The starting design was a nanobody, modelled with all three of its binding loops against a largely helical face of coenzyme PQQ synthesis protein D from Terrisporobacter (the sequence used may be one domain of that protein).

Target: MEIKKDFNLRKIAGEYILMPKNTSQKGYNGLISLNEVEALVWENLEECKSEEEMISLITNRYNIKKSDAKKDLGDFLKQLEAADII

Starting nanobody: QVQLVESGGGLVQAGGSLRLSCAASGNIGSSYTMGWYRQTPGSQRELVATISYRRFSSAGNTNYVDSVKGRFTISGDNAKNTVYLQMSSLKPEDTAVYYCNLRNYFPILGESYDYWGQGTQVTVSS

Co-folded model of the target and the binder:
């Protein structure tokens, strides 16, 4: 998966934040708050070669059912795509 | 487009029980709040109970109006996009039209949407 917009992932006060590198970008989304699992997905987005590999990464680290991880990963990726971030 | 289908309303005597259900169809996302509001003629809709889900969370977070605590229980089947309201120890003042509500959140897009069912009548006779 290719990332199309430049963001810095920061952990601030126990919360994960995607911070745009360029605030004048068309389609600026502001600061995007991520939970811990979403941050893990973000950090591995370009390295994982399949949705199934990403689901395994999630379920190996967190107590989340595969069906729930698949549904929630799909929703997360779809939103990133719709926002032209990926 | 999301659609909500309520069922389970009806007439019941005071002290009785009813179980409402609400099934959501369409793309509701993974971050949403579903629940029930009720309304009597001439009044504003009143929150009854909600359950909220976030992406990659194992359980929903529930909230109730004080007047139903201990009598009503909201639960969800996230796999079926369905919520249930178990109503027990019903009182005549619980008589109202009960509306299912879904508010979903697409935080990366900065969007949220609010959907309502058509309502189901609950009548509690004394």

Residues are numbered sequentially along each chain, not by an antibody convention. From CDR1, Ser30 hydrogen-bonded to the target's Asp72 and Asp75. From CDR2, Arg55 formed salt bridges with Glu38 and Asp75, while Phe56 lay against Val37, Glu38, Ile58, Asp72 and Leu73. In CDR3, Phe106 rested on the target's Gln79, Ile108 on Ile32, Phe76, Gln79 and Leu80, and Leu109 on Ala82 and Ala83. The framework residues Asn78 and Asn81 hydrogen-bonded to the target's Lys71.

All structures and changes in binding were computed from modelled interfaces, not measured. Each variant was built on and compared with the incumbent, the best design up to that point. Replacements were always in the nanobody.

Glycine in place of Ser58, in CDR2, yielded a binder predicted to grip the target more firmly than the starting design. The serine had made no lasting contact, and the glycine only grazed the target's Asp68, but the binder's Asn78 gained a hydrogen bond to Asp68 and packing against Lys71. The benefit may have been indirect, since glycine permits backbone angles that other residues resist. This variant became the incumbent.

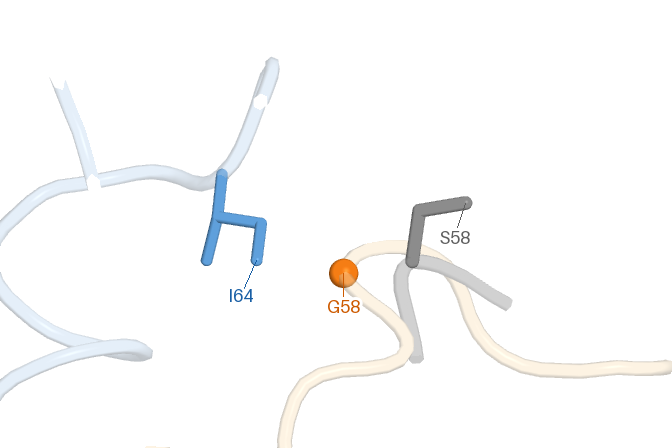
Glycine in place of Ser58, with the target's Ile64; in close-ups the old side chain is gray, the new one orange and target residues blue. Here and below, any dashes link polar atoms that lie close in one sampled model; only those that persist from model to model count as bonds in the text.

For serine in place of Asn27 together with histidine in place of Phe56, the computed result was a large loss relative to the incumbent. The complex could not be modelled reliably. Asn27 had only brushed the target's Asp75 and Lys78, whereas Phe56 had lain among aliphatic side chains that would suit a polar imidazole poorly. Histidine was the likelier cause, although the replacements were not separated.

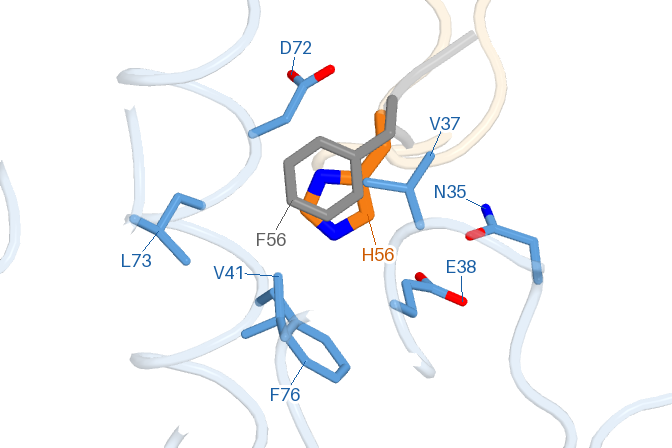
Histidine in place of Phe56, laid onto the earlier pose, with target residues including Val37, Glu38 and Leu73.

The variant with leucine in place of Ile28 and tyrosine in place of Arg55 was classed as strongly affinity-reducing in the prediction. No dependable binding arrangement emerged. Ile28 had been peripheral, just reaching the target's Lys71, but Arg55 had paired with Glu38 and Asp75 and hydrogen-bonded to Gln79. A neutral tyrosine cannot form salt bridges, which may have mattered, though a contribution from leucine could not be excluded.

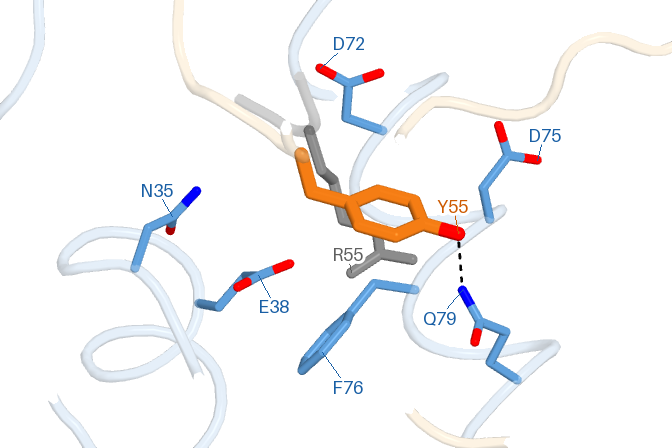
Tyrosine in place of Arg55, with target residues including Glu38, Asp75 and Gln79.

Versus the incumbent, the variant with phenylalanine in place of Tyr32 was predicted to be about as good a binder. This CDR1 tyrosine had scarcely met the target's Lys71, and phenylalanine made no persistent contact. The binder's Asn78 lost its hydrogen bonds to Asp68 and Lys71, suggesting that neither these nor the tyrosine hydroxyl were essential. The incumbent was retained.

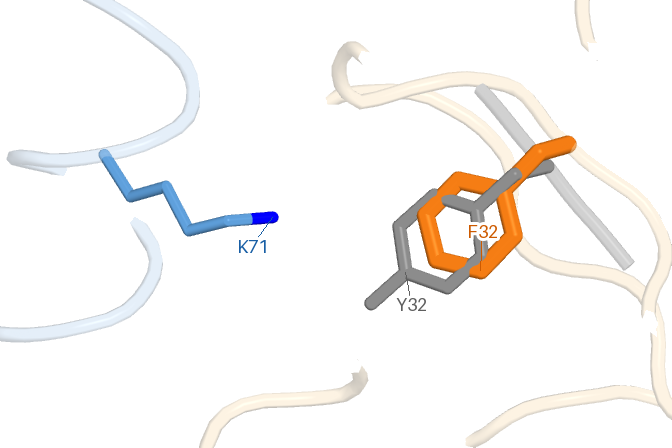
Phenylalanine in place of Tyr32, with the target's Lys71.

With glutamine in place of Ser30, modelled binding was greatly reduced. Glutamine still lay against the target's Asp72 and Asp75 and now reached Lys71, but the serine's side-chain and backbone hydrogen bonds to Asp75 were gone. The binder's Asn78 also lost contacts with Asp68 and Lys71. A short hydroxyl side chain seemed to fit beside these aspartates better than a long amide.

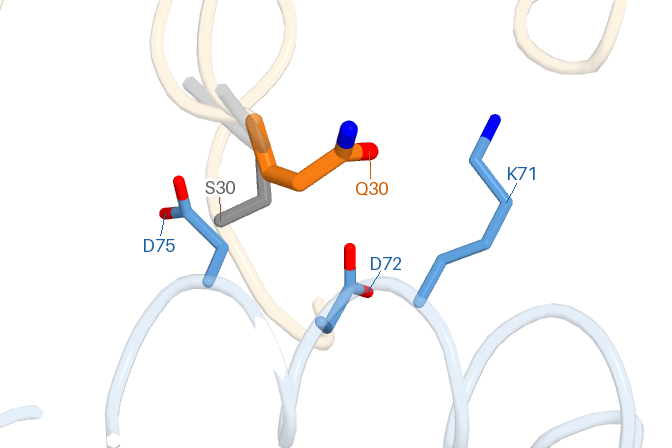
Glutamine in place of Ser30, with the target's Lys71, Asp72 and Asp75.

With valine in place of Phe56, predicted affinity was far lower than the incumbent's. The model found no convincing placement for the binder. Valine is hydrophobic but short and branched, and probably could not span the target's Val37, Ile58 and Leu73 as the ring had.

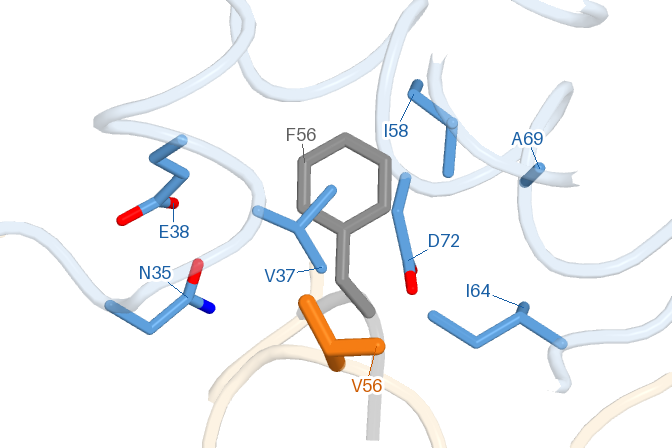
Valine in place of Phe56, with target residues including Val37, Ile58 and Asp72.

Histidines in place of both Phe106 and Ile108 yielded a binder expected to hold the target much less firmly. Its position on the target was uncertain. Both original CDR3 residues had packed against the target's Gln79, and Ile108 also against Phe76 and Leu80. Polar rings plausibly suited this surface less well, but the pair did not reveal which site mattered.

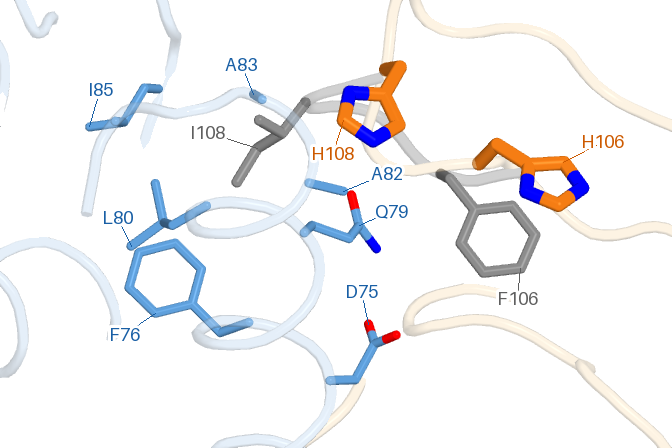
Histidines in place of Phe106 and Ile108, laid onto the earlier pose, with target residues including Phe76, Gln79 and Leu80.

When lysine in place of Ser57 was combined with tryptophan in place of Ile108, the prediction was a large loss. The binding geometry was again unresolved. Ser57 had only skimmed the target's Asp72. Tryptophan may have been too bulky for the isoleucine's site against Phe76 and Leu80, or lysine may have disturbed CDR2.

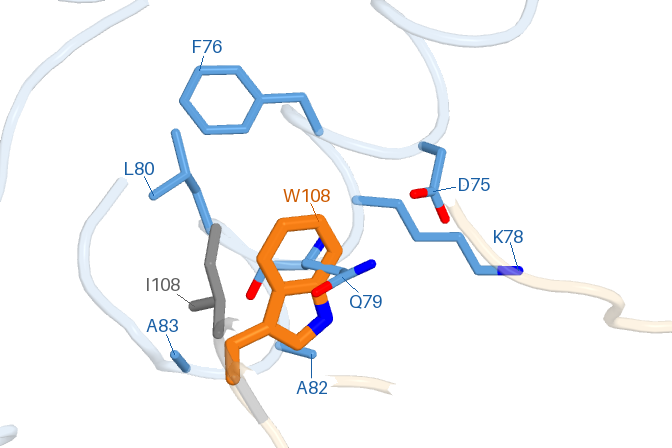
Tryptophan in place of Ile108, laid onto the earlier pose, with target residues including Phe76, Leu80 and Ala83.

Methionine in place of Phe56 was classed by the model as affinity-reducing, though less severely than valine. It kept most of the ring's contacts and the backbone hydrogen bond to the target's Asp72, but exchanged Ile58 for Phe76. The neighbouring Arg55 gained a hydrogen bond to the target's Ser33 backbone while losing its Asp75 salt bridge and its packing against Asp72 and Phe76. A flexible chain apparently substituted only partly for the rigid ring.

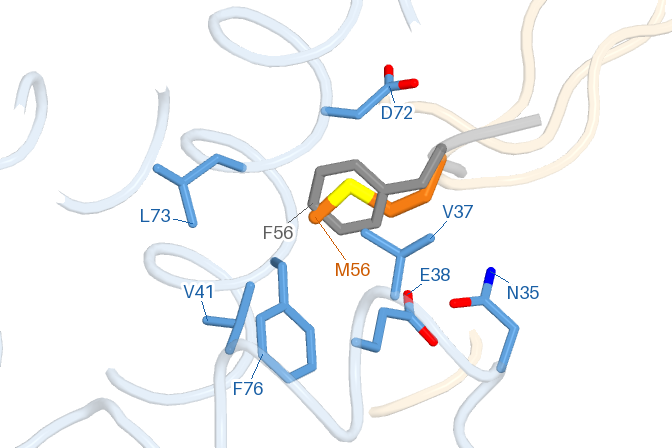
Methionine in place of Phe56, with target residues including Val37, Leu73 and Phe76.

The variant with histidine in place of Ile108 alone was predicted to be a much weaker binder than the incumbent. No reliable complex was obtained. This replacement thus sufficed for a loss like that of the double histidine variant, presumably because it brought polar nitrogens against the target's Phe76 and Leu80.

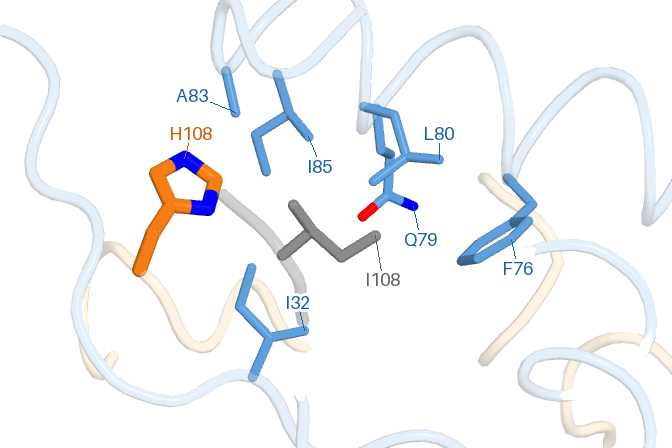
Histidine in place of Ile108, laid onto the earlier pose, with target residues including Ile32, Phe76 and Leu80.

With valine in place of Gly29 and tyrosine in place of Phe106, computed binding was enhanced. Valine lay at the edge of the interface, near the target's Asp75 and Gln79, and tyrosine rested on Gln79 as phenylalanine had. Ser30 switched its hydrogen bonding from Asp75 to Asp72, Phe56 reached the target's Ile64, and Arg55 packed against Asp75 but lost its hydrogen bond to Gln79. The loops may have settled more favourably, but neither replacement could be credited alone. Both were carried into the new incumbent.

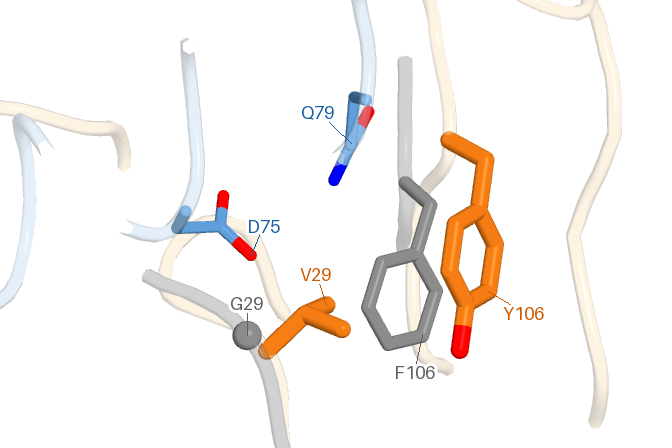
Valine in place of Gly29 and tyrosine in place of Phe106, with the target's Asp75 and Gln79.

With lysine in place of Arg55, affinity appeared far lower in the model. Although the charge was preserved, the binder could not be placed with any certainty. Arginine's broad guanidinium group had engaged both Glu38 and Asp75 of the target, an arrangement that lysine's single amino group probably could not reproduce.

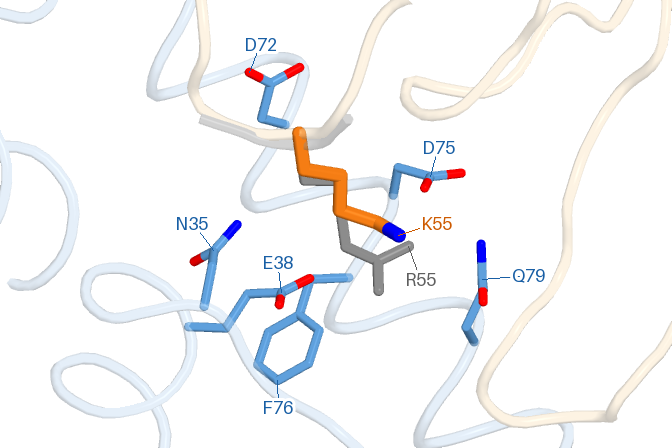
Lysine in place of Arg55, with target residues including Glu38, Asp75 and Phe76.

Arginine in place of Ser30, with asparagine in place of Arg55, gave a binder predicted to grip far less firmly. Arg30 formed salt bridges with the target's Asp68 and Asp72 but approached the like-charged Lys71. Asn55 hydrogen-bonded to Asp75, without the former salt bridges or the packing against Glu38 and Phe76. New ion pairs were evidently not enough, and either replacement could have been costly.

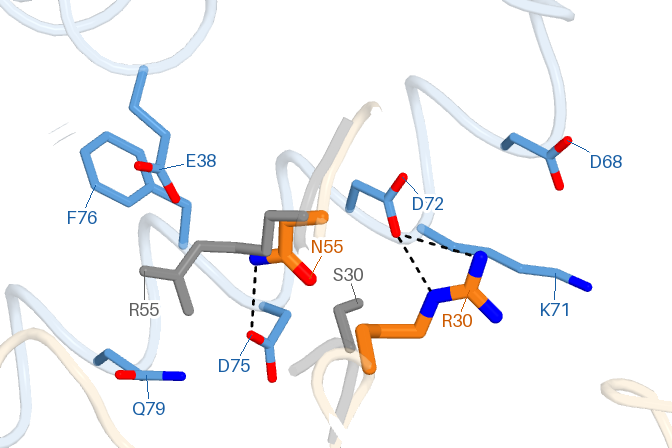
Arginine in place of Ser30 and asparagine in place of Arg55, with target residues including Glu38, Lys71, Asp72 and Asp75.

For leucine in place of Ile108, the computed result was approximate parity with the incumbent. Leucine met the same target residues, Ile32, Phe76, Gln79 and Leu80, and Ser30 regained a backbone hydrogen bond to Asp75. The site seemed indifferent to branching in a hydrocarbon of this size, and isoleucine stayed.

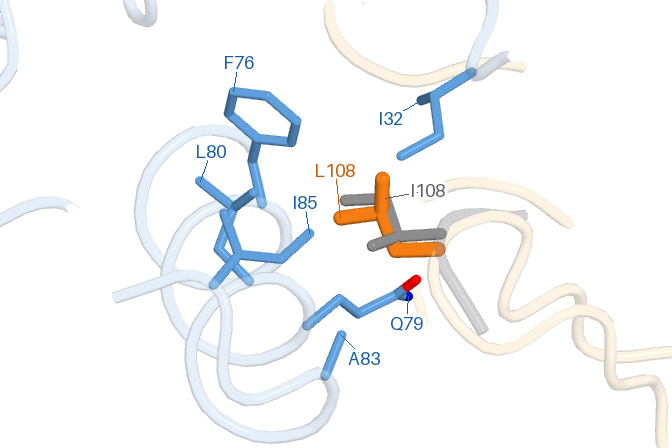
Leucine in place of Ile108, with target residues including Ile32, Phe76 and Leu80.

Arginine in place of Ile108 was classed as strongly affinity-reducing by the calculation. No trustworthy pose resulted. The isoleucine's partners on the target included no acidic residue, so a charge placed among them would probably shed water without compensation.

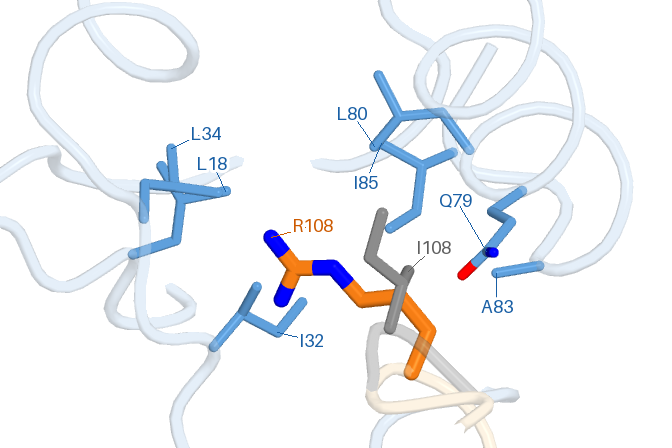
Arginine in place of Ile108, laid onto the earlier pose, with target residues including Ile32, Leu34 and Leu80.

Versus the incumbent, the variant with histidine in place of Ser31 and tryptophan in place of Phe56 was expected to bind much more weakly. Histidine lost the serine's marginal contact with the target's Asp75. Tryptophan kept most of the phenylalanine's partners but met Ala69 instead of Ile58, and Arg55 lost its packing against Glu38 and Asp75. The larger ring may have displaced its neighbour, although its effect was not isolated.

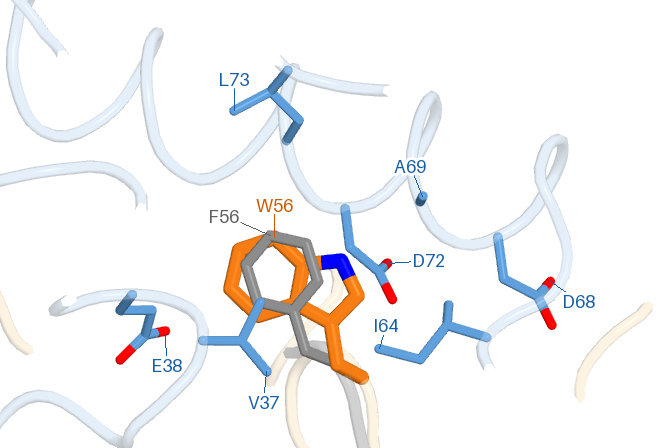
Tryptophan in place of Phe56, with target residues including Val37, Ile64 and Ala69.

With glycine in place of Arg55, predicted binding was reduced, though less than with lysine. Of the arginine's contacts, only the backbone hydrogen bond to the target's Asn35 survived. However, the binder's Arg54 now paired with Glu38 and hydrogen-bonded to the Ser33 backbone, and Ile108 gained a backbone hydrogen bond to Gln79. Removing the side chain may have let the adjacent arginine compensate in part.

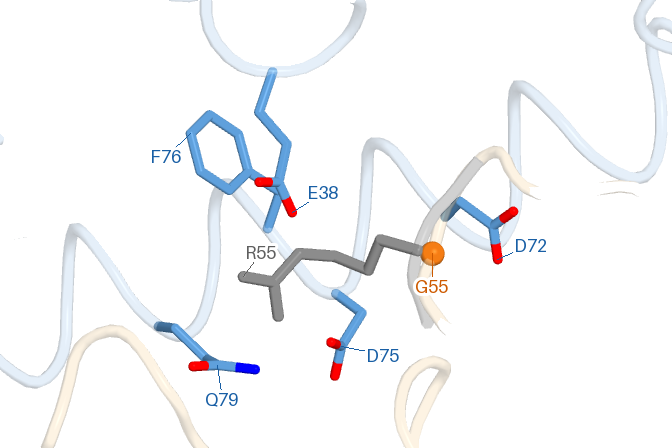
Glycine in place of Arg55, with target residues including Glu38, Asp75 and Phe76.

With phenylalanine in place of Ile108, modelled affinity was higher than the incumbent's. The ring kept the target's Ile32, Phe76 and Leu80, left Gln79, and reached Leu34 and Ile85, suggesting that it filled this hydrophobic site more completely. Arg54 also engaged Glu38 and the Ser33 backbone, and Ser30 gained a backbone hydrogen bond to Asp75, while packing against Ile64, Ala82 and Asp75 diminished. The variant became the incumbent.

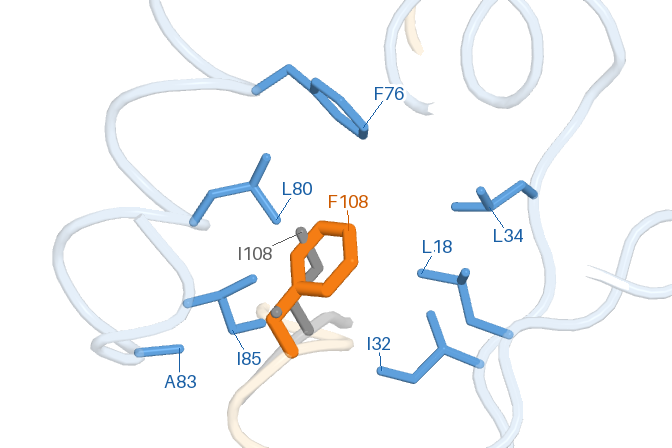
Phenylalanine in place of Ile108, with target residues including Ile32, Leu34, Phe76, Leu80 and Ile85.

Asparagine in place of Ser30, with valine in place of Leu109, yielded a binder predicted to hold the target far less firmly. Asparagine preserved hydrogen bonds to the target's Asp72 and Asp75 and added one to the Lys71 backbone, while valine still touched Ala83. Arg55 shifted its packing from Glu38 to Asp75, and Phe108 met Gln79, which lost its hydrogen bond to the binder's Tyr105 backbone. These modest changes did not readily explain so large a loss.

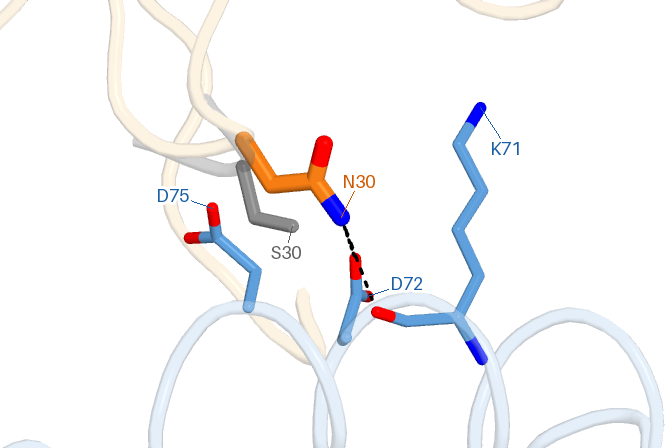
Asparagine in place of Ser30, with the target's Lys71, Asp72 and Asp75.

The best design overall therefore carried valine in place of Gly29, glycine in place of Ser58, tyrosine in place of Phe106 and phenylalanine in place of Ile108. Its interface was confidently modelled, and its predicted binding far exceeded that of the start.

Final nanobody: QVQLVESGGGLVQAGGSLRLSCAASGNIVSSYTMGWYRQTPGSQRELVATISYRRFSGAGNTNYVDSVKGRFTISGDNAKNTVYLQMSSLKPEDTAVYYCNLRNYYPFLGESYDYWGQGTQVTVSS

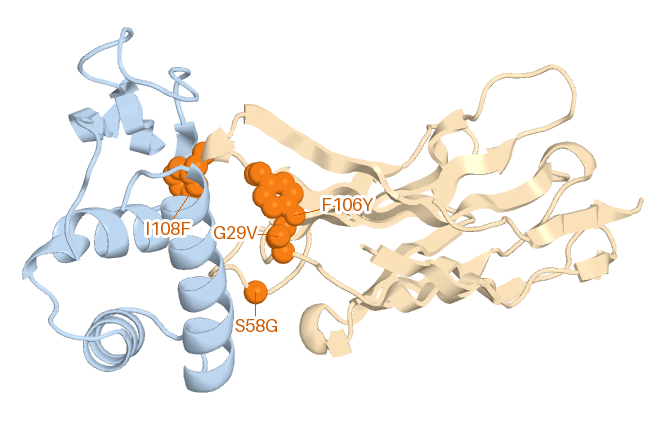
The whole final complex, with the target pale blue, the binder pale orange and side chains differing from the start as orange spheres.

The predictions favoured a binder that covered two hydrophobic sites and the acidic residues between them. At binder position 56, against the target's Val37, Val41, Ile58 and Leu73, phenylalanine outperformed methionine and especially valine. At position 108, against Ile32, Leu34, Phe76, Leu80 and Ile85, phenylalanine was preferred, isoleucine and leucine were tolerated, and histidine and arginine were to be avoided. Tryptophan appeared at either site only in unfavourable pairs. The target's Glu38 and Asp75 called for arginine at position 55, assisted at Glu38 by Arg54, and lysine was no substitute. Beside Asp72 and Asp75, the predictions favoured a small serine at position 30, since every variant with a larger residue there fared much worse. Around this core, they supported retaining Gly58, the Val29 and Tyr106 pair, and Leu109 against the target's Ala83.